The surface covered by the binder combined an extended strand near the target's N-terminus with neighbouring helices that presented hydrophobic and acidic side chains. The target was a DUF3077 domain-containing protein from the Pseudomonas aeruginosa group, and the binder was a 122-residue nanobody.

Target sequence: MTMLSPVNLDADITRQRLEAAFIKLRHLMHDSSDQKRQQYHGMAQGVLIAMHAVMLLDDAVFDSRTAELASEL

Starting nanobody: DVQLVESGGGLVQPGGSLRLSCAASGFTSDINLMGWFRQAPGKEREFIGAITIRRGKIWYAYSEKGRFTISRDNSKNTLYLQMNSLRPEDTAVYYCAAVTFNKKYNPISVYWGQGTLVTVSS

This is the structural model for those sequences.
């Protein structure tokens, strides 16, 4: 059994990719209704939660974007 | 470095339950996020759900809401996945992941366990 190596990610590149994913998911949410809209909302919110957990968003920005996303559902 | 070891997999009948464990060791104080994934034969790895360490926020993939529950034992650095009402399509290797961030050095690191096999079969 060989020990698995971690995957190391540059924080600035990761932030950029997660921001792009958030924007895309938010657009998909806006273009959807019913169950699909709920799914894209959940995915977009998940991106915000992940960014916040790894300190790519501060508390204030996270709380603001979470509230804004919920208001657009 | 962080090491993750999953356990609790096995053979279970449809409708049954299993609780998976993921024990974290090493430099666990830097863990910001832990989560569960699975990979069925011939399919891409699928996100199940995750928990944030500092705030304890839990979220799940939409499709898994209601049958699977994530919890954590903070004193043991152990993440759990309670799976109920299991179906043959839940057959997969289940993986634990942990994400660390050290702002002094700027890398985000993702650690994976080796997985535990769950087989749901009549």
């Amino acid at each position: 059994m060989t020990m698995l190596s971690p995957v190391n990610l540059d924080a600035d590149i990761t932030r950029q990719r997660l921001e792009a994913a958030f924007i895309k998911l938010r657009h998909l949410m806006h273009d959807s209704s019913d169950q699909k809209r709920q799914q894209y909302h959940g995915m977009a919110q998940g991106v915000l939660i992940a960014m916040h957990a790894v300190m790519l968003l501060d508390d204030a920005v996270f709380d603001s974007r979470t509230a804004e996303l919920a208001s657009e559902l | 470095d962080v090491q993750l070891v999953e356990s609790g997999g096995g053979l279970v009948q449809p409708g049954g339950s299993l609780r998976l464990s993921c024990a974290a060791s090493g430099f666990t104080s830097d863990i910001n996020l832990m989560g569960w994934f699975r990979q069925a034969p011939g399919k891409e790895r699928e996100f199940i759900g995750a928990i944030t360490i500092r705030r304890g926020k839990i979220w799940y993939a939409y499709s898994e809401k209601g049958r699977f529950t994530i919890s954590r034992d903070n004193s043991k650095n152990t993440l759990y996945l309670q799976m109920n009402s299991l179906r043959p399509e839940d057959t997969a290797v289940y993986y634990c992941a942990a994400v660390t961030f050290n702002k002094k050095y700027n890398p985000i690191s993702v650690y994976w366990g080796q997985g535990t096999l769950v087989t749901v079969s009549s």

All structures and binding outcomes described here were predicted computationally, and none came from an assay. Residues were numbered sequentially along each chain, without an antibody numbering scheme. Each mutation was made in the best design so far, termed the baseline.

## Trial 1: F101A

The F101A mutation removed a CDR3 ring that lay against target Val54 and Met55. According to the prediction, it made the binder far better at holding the target, and it entered the baseline. Ala101 still touched Val54 but not Met55, while binder Leu33 reached target Ala50. The ring may have crowded this patch and kept neighbouring residues from settling.

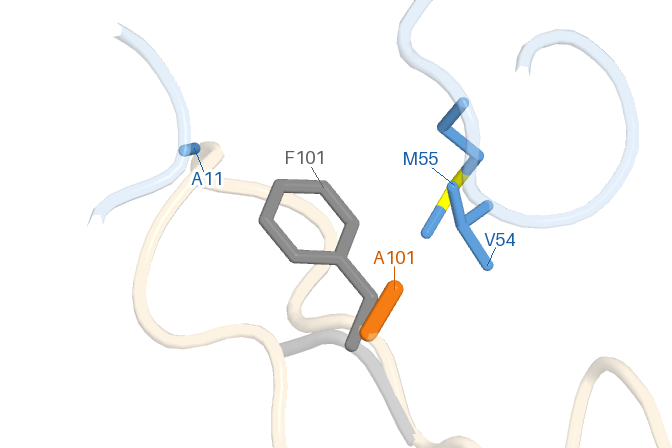
F101A beside target Ala11, Val54 and Met55, with the old side chain gray, the new one orange and target residues blue. Here and below, any dashes link polar atoms that lie close in one sampled model; the text counts only contacts that most of the models share.

## Trial 2: V110Y

Val110 in CDR3 formed a backbone hydrogen bond with target Val7. Weaker binding was computed for V110Y, and valine was kept. Tyrosine preserved the bond and packed against target Val7 and Leu9, but binder Leu33 and Lys57 parted from target Ala50 and Phe62, respectively. Accommodating the ring perhaps shifted the rest of the interface.

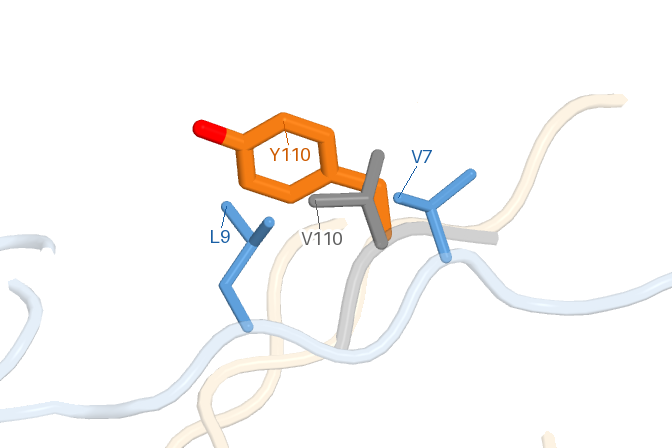
V110Y beside target Val7 and Leu9.

## Trial 3: N32F

Asn32 in CDR1 hydrogen-bonded to the backbone of target Ala53 and rested on Val54. Once N32F was introduced, the predicted interaction weakened greatly, and the mutation was discarded. The variant could not be placed reliably on the target. Phenylalanine is bulkier and cannot supply the side-chain hydrogen bond, either of which might explain the loss.

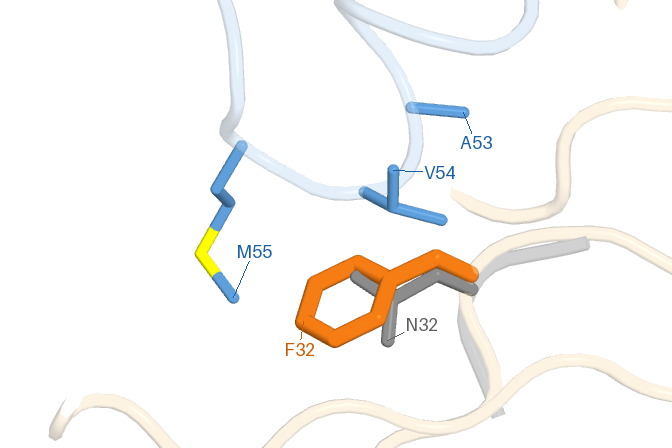
N32F laid onto the baseline pose, with target Ala53, Val54 and Met55.

## Trial 4: Y105L

Tyr105 in CDR3 had no persistent contact with the target. When Y105L was introduced, modelled binding held roughly steady, and the baseline was unchanged. Leucine found no lasting partner either, suggesting that this side chain contributed little to the interface.

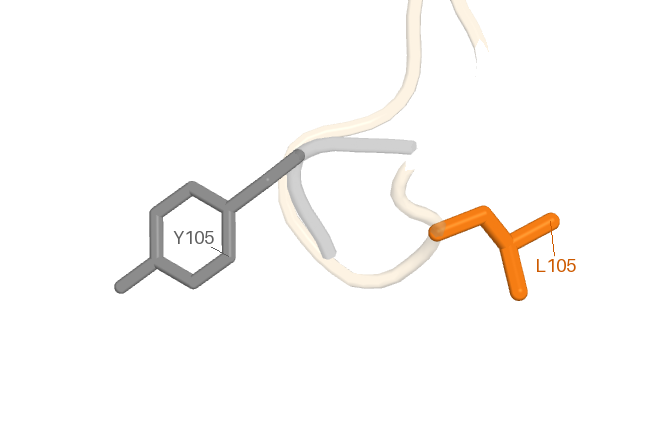
Y105L, with the old binder laid onto the new pose and no target residue near enough to draw.

## Trial 5: N106L

Asn106 in CDR3 hydrogen-bonded to the backbone of target Ala11. With N106L in place, the binder was predicted to underperform the baseline, so asparagine stayed. Leucine made no stable contact, binder Ile108 lost target Ala11, and binder Lys57 lost target Phe62. The loop had probably lost an attachment point at Ala11.

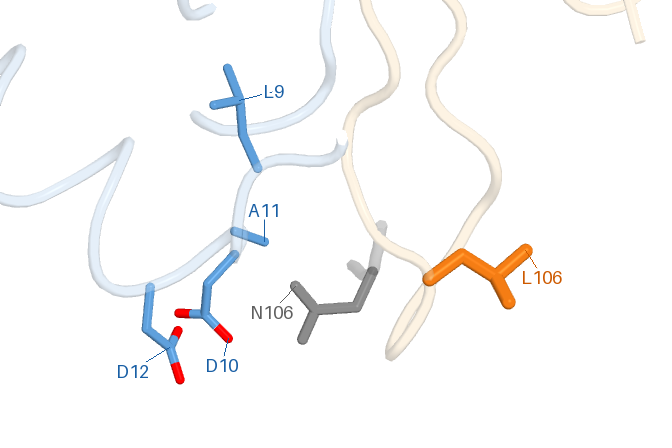
N106L beside target Leu9, Asp10, Ala11 and Asp12.

## Trial 6: K57I

Lys57 in CDR2 lay across target Ile49 and Phe62. Compared with the baseline, K57I was predicted to enhance affinity, and it was carried forward. Isoleucine kept both partners, whose hydrophobic surface probably suited it better than a charged residue. Nearby, binder Arg54 gained a hydrogen bond to target His52, and binder Arg55 reached Phe62. Binder Leu33 shifted from target Ala50 to Ala53, while framework Tyr62 left target Gln38.

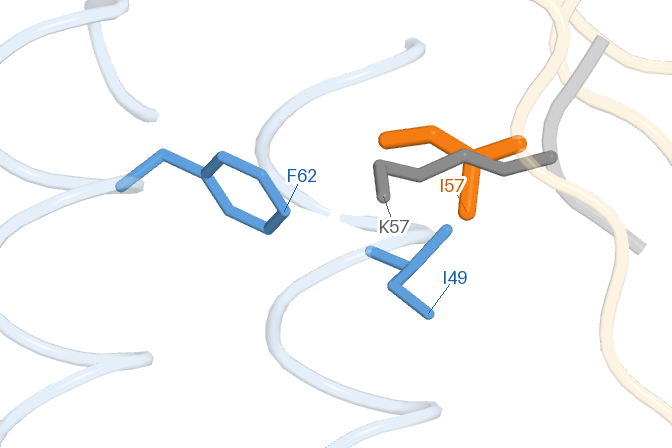
K57I beside target Ile49 and Phe62.

## Trial 7: I108F

Ile108 in CDR3 paired its backbone with target Leu9 and set its side chain among Ala11, Thr14, Val54 and Leu56. The prediction was that I108F made the binder far worse at holding the target, and it was not adopted. Phenylalanine retained all these contacts and added packing against Leu9, so the contacts alone did not explain the result. The ring may have fitted only with strain.

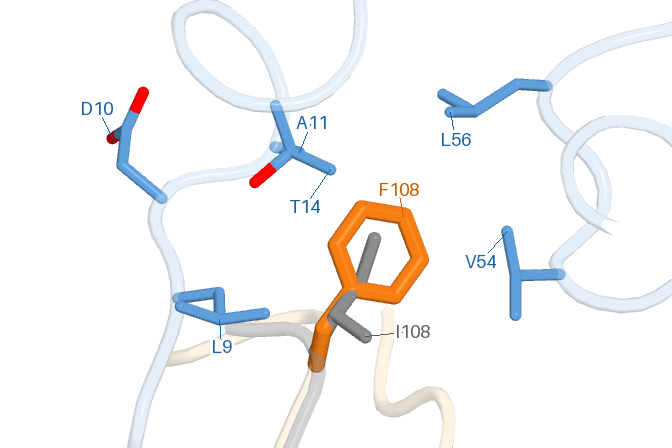
I108F among target Leu9, Ala11, Thr14, Val54 and Leu56.

## Trial 8: R55F

Arg55 in CDR2 formed salt bridges with target Asp59 and Asp63 and leaned on His52 and Phe62. Much weaker binding was computed for R55F, and arginine remained. No dependable binding geometry emerged. A neutral ring cannot pair with carboxylates, so the loss of charge complementarity was a likely cause.

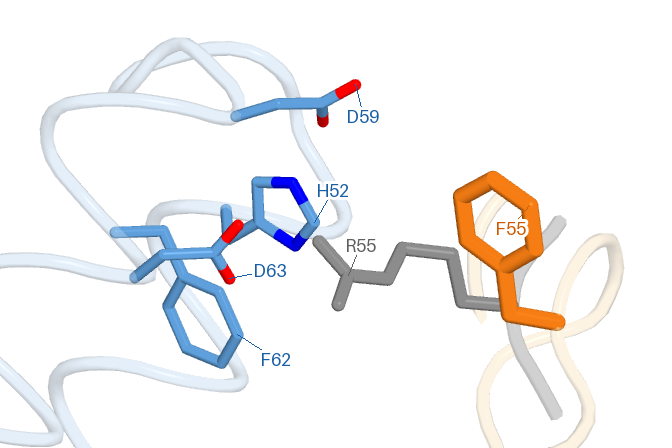
R55F laid onto the baseline pose, with target His52, Asp59, Phe62 and Asp63.

## Trial 9: I108Y

The I108Y mutation replaced the CDR3 isoleucine lodged among target Ala11, Thr14, Val54 and Leu56. Once it was introduced, the modelled interaction weakened, and the baseline stood. Tyrosine kept the backbone bond to target Leu9 and hydrogen-bonded to the backbone of Val54, but lost Leu56. Binder Trp112 gained target Leu4, whereas binder Arg55 and Val99 lost target Phe62 and Val54, respectively. The added hydrogen bond may have partly offset the cost of a ring.

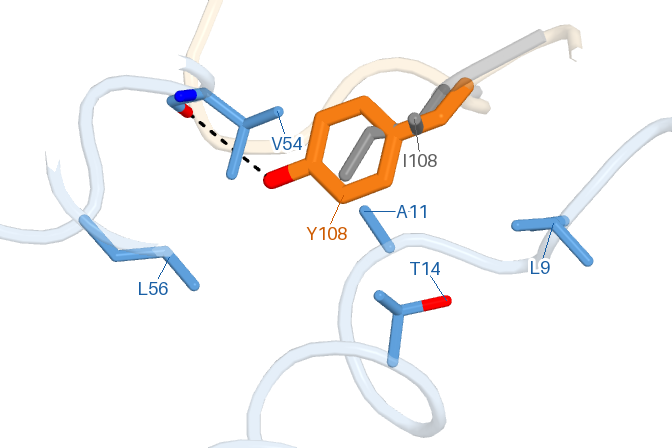
I108Y among target Leu9, Ala11, Thr14, Val54 and Leu56.

## Trial 10: I108V

The I108V mutation shortened the same CDR3 side chain, which bridged target Ala11 and Thr14 to Val54 and Leu56. When it was introduced, predicted binding declined sharply, and isoleucine was retained. Valine kept only the backbone bond to target Leu9, and binder Val99 lost target Val54. The site appeared to need isoleucine's shape, with valine too short and the aromatic residues too bulky.

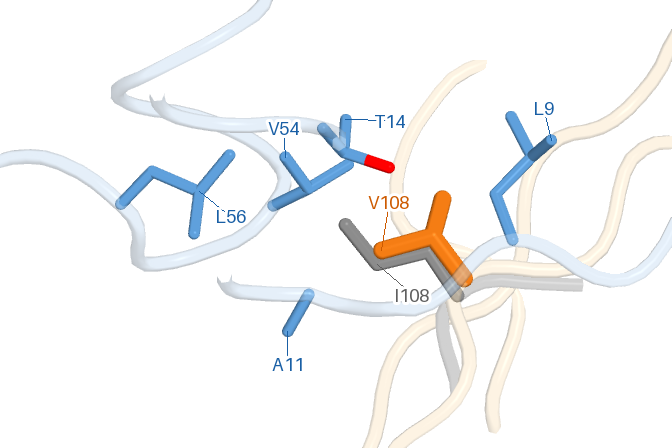
I108V among target Leu9, Ala11, Thr14, Val54 and Leu56.

## Trial 11: V99Q

Val99 in CDR3 touched target Val54. With V99Q in place, the binder fell far below the baseline in the prediction, and the mutation was dropped. Its position on the target was uncertain. A longer, polar side chain was presumably difficult to accommodate against hydrophobic Val54.

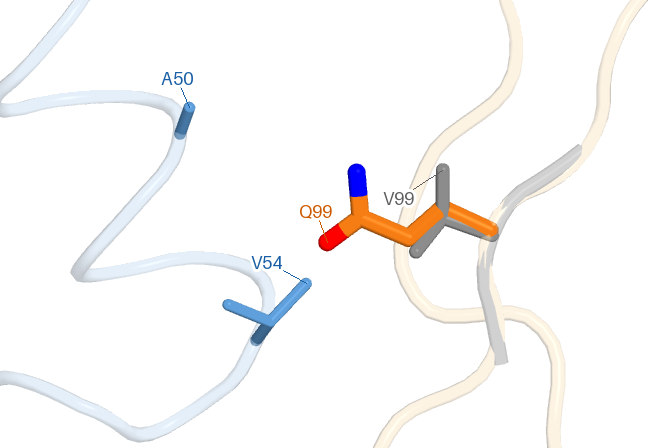
V99Q laid onto the baseline pose, with target Ala50 and Val54.

## Trial 12: T52K

Thr52 in CDR2 sat against target Ala53. Relative to the baseline, T52K was predicted to reduce affinity greatly, and it was set aside. No well-defined complex was obtained. There was probably little room for a long, charged side chain so close to the target helix.

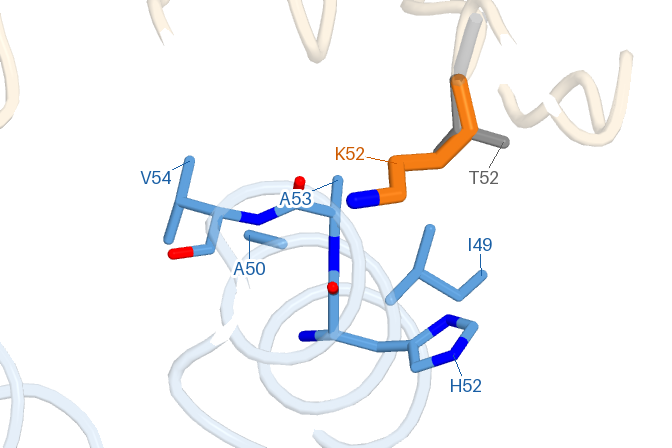
T52K laid onto the baseline pose, with target Ile49, His52 and Ala53.

## Trial 13: P107T

Pro107 in CDR3 rested on target Asn8. According to the prediction, P107T made the binder better at holding the target, and it joined the baseline. Threonine only grazed target Leu9 and Ala11, but binder Asn106 gained a backbone-to-backbone hydrogen bond with Ala11 and a hydrogen bond to target Asp12. The benefit seemed indirect, as removing proline's constraint may have let the loop follow the target more closely.

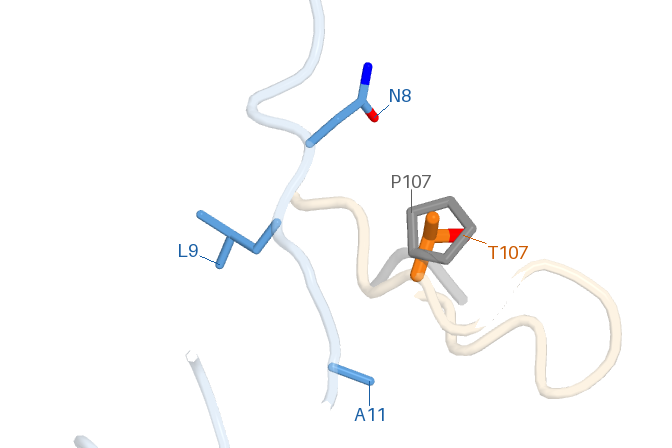
P107T beside target Asn8, Leu9 and Ala11.

## Trial 14: V110I

Val110 in CDR3 still met target Val7 through a backbone hydrogen bond. Essentially unaltered binding was computed for V110I, and valine stayed. Isoleucine made the same bond and nothing more. This position apparently tolerated a small increase in size, though not one as large as tyrosine.

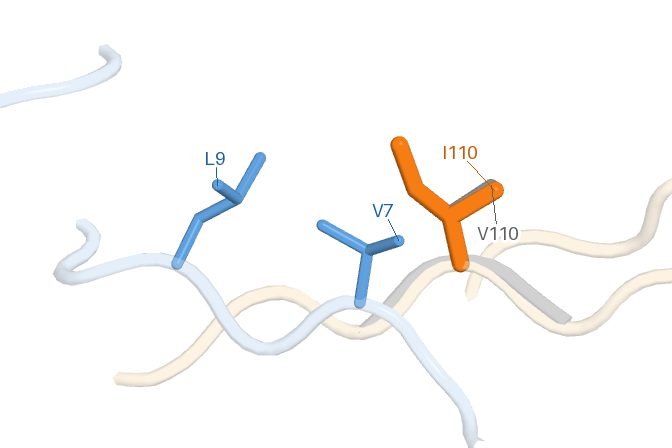
V110I beside target Val7 and Leu9.

## Trial 15: R54N

Arg54 in CDR2 hydrogen-bonded to target His52 and formed a salt bridge with Asp59. Once R54N was introduced, the predicted interaction persisted at about the same strength, and the baseline was kept. Asparagine had no regular partner, and binder Leu33, Arg55 and Ile57 lost target Ala53, Asp63 and Phe62, respectively, while binder Trp59 gained target Ala50. The contacts did not explain why these losses cost so little.

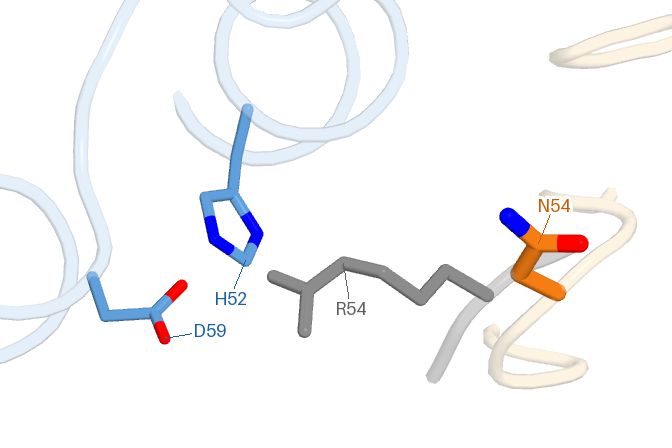
R54N beside target His52 and Asp59.

## Trial 16: N106G

Asn106 in CDR3 now hydrogen-bonded to both target Ala11 and Asp12. When N106G was introduced, computed binding held about level, and the mutation was not taken up. Glycine lost Asp12 but kept the backbone bond with Ala11, and binder Ile108 gained packing against target Leu9. Since leucine had lost its link to Ala11, albeit in an earlier baseline, that link probably mattered more than the bond to Asp12.

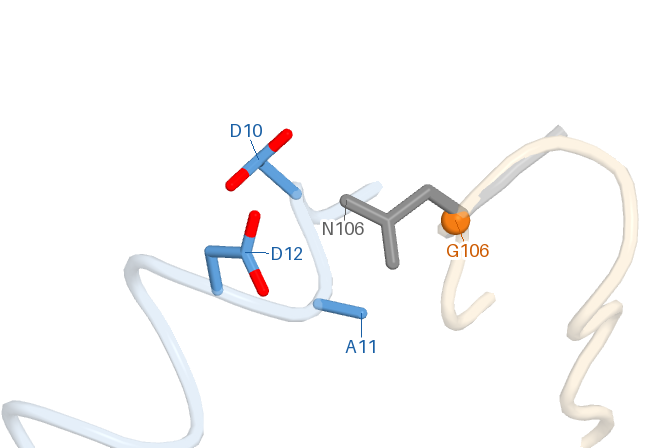
N106G beside target Asp10, Ala11 and Asp12.

## Trial 17: Y111F

Tyr111 in CDR3 lay against target Pro6. With Y111F in place, the binder was predicted to roughly match the baseline, which kept tyrosine. Phenylalanine preserved the contact, and binder Tyr95 and Trp112 reached target Leu4. The ring seemed sufficient without its hydroxyl.

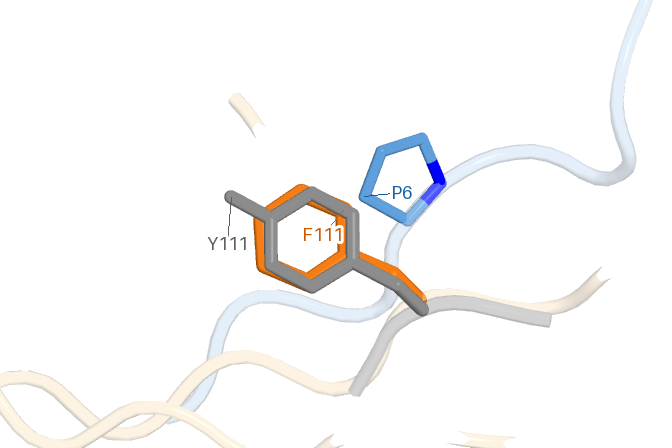
Y111F beside target Pro6.

## Trial 18: T52V

The T52V mutation exchanged a hydroxyl for a methyl group where CDR2 touched target Ala53. It was predicted to reduce affinity relative to the baseline, and threonine remained. Valine still touched Ala53, leaving the loss unexplained by the contacts. Together with the lysine result, this suggested a preference for a side chain both small and polar.

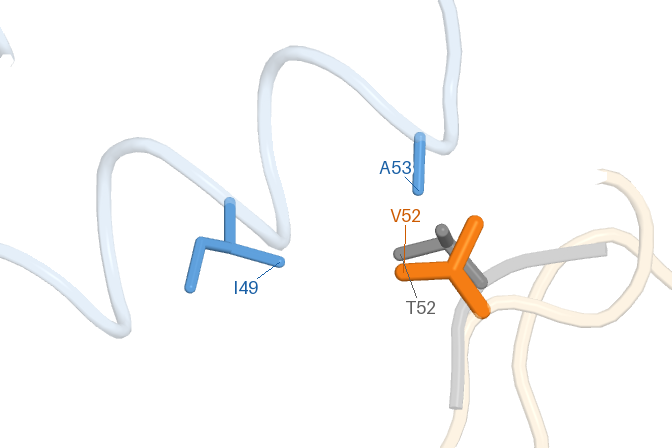
T52V beside target Ile49 and Ala53.

## Trial 19: N32F

The N32F mutation recurred in the updated baseline, where CDR1 Asn32 still bonded to the backbone of target Ala53 and touched Val54. In the prediction it made the binder far worse at holding the target, and it was rejected. This time phenylalanine settled against target Met55, without either original contact. Binder Ala101, Lys103 and Ile108 lost target Val54, Met55 and Leu56, respectively, suggesting that the ring displaced CDR3 as well as removing a hydrogen bond.

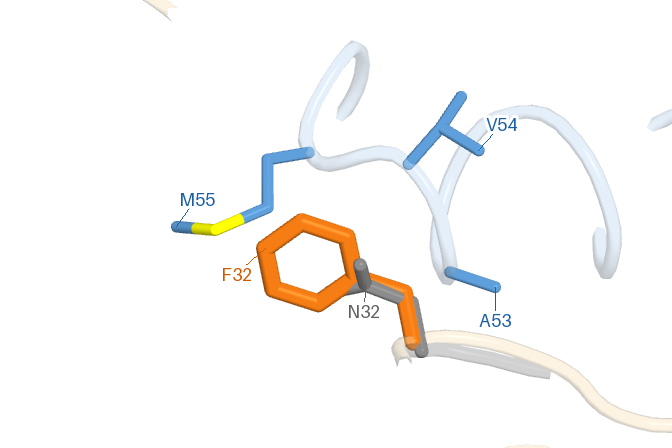
N32F beside target Ala53, Val54 and Met55.

## The resulting design and the target's preferences

The best design carried F101A, K57I and P107T. It was predicted to bind far better than the starting nanobody, and its interface was modelled with confidence.

Final nanobody: DVQLVESGGGLVQPGGSLRLSCAASGFTSDINLMGWFRQAPGKEREFIGAITIRRGIIWYAYSEKGRFTISRDNSKNTLYLQMNSLRPEDTAVYYCAAVTANKKYNTISVYWGQGTLVTVSS

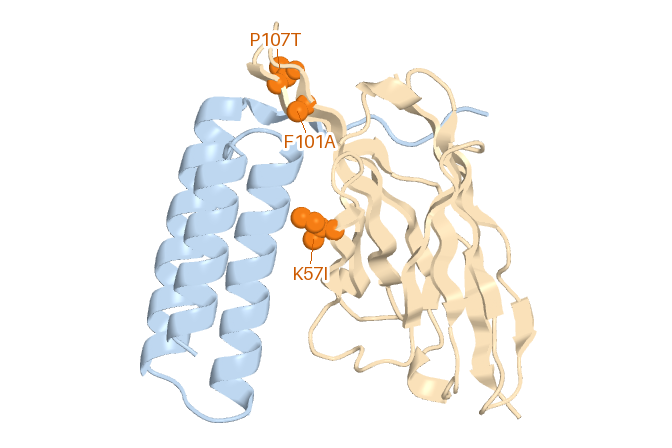
The final complex, with the target pale blue, the binder pale orange and the side chains changed by F101A, K57I and P107T as orange spheres.

Along the target strand, the predictions favoured backbone pairing of binder positions 106, 108 and 110 with target Ala11, Leu9 and Val7, helped by threonine in place of proline at 107. Isoleucine was the best side chain tried at 108. Around target Ala53 and Val54, they favoured compact binder residues: polar Asn32 and Thr52, and nonpolar Val99 and Ala101. In CDR2, they also favoured hydrophobic Ile57 against target Ile49 and Phe62, and positive Arg55 facing target Asp59 and Asp63.

The changes to avoid, by these predictions, were aromatic rings at binder positions 32, 55, 101, 108 and 110, a shorter side chain at 108, glutamine at 99, lysine or valine at 52, and leucine at 106. There was more latitude for R54N, Y105L, N106G, V110I and Y111F, each of which alone left predicted binding about the same.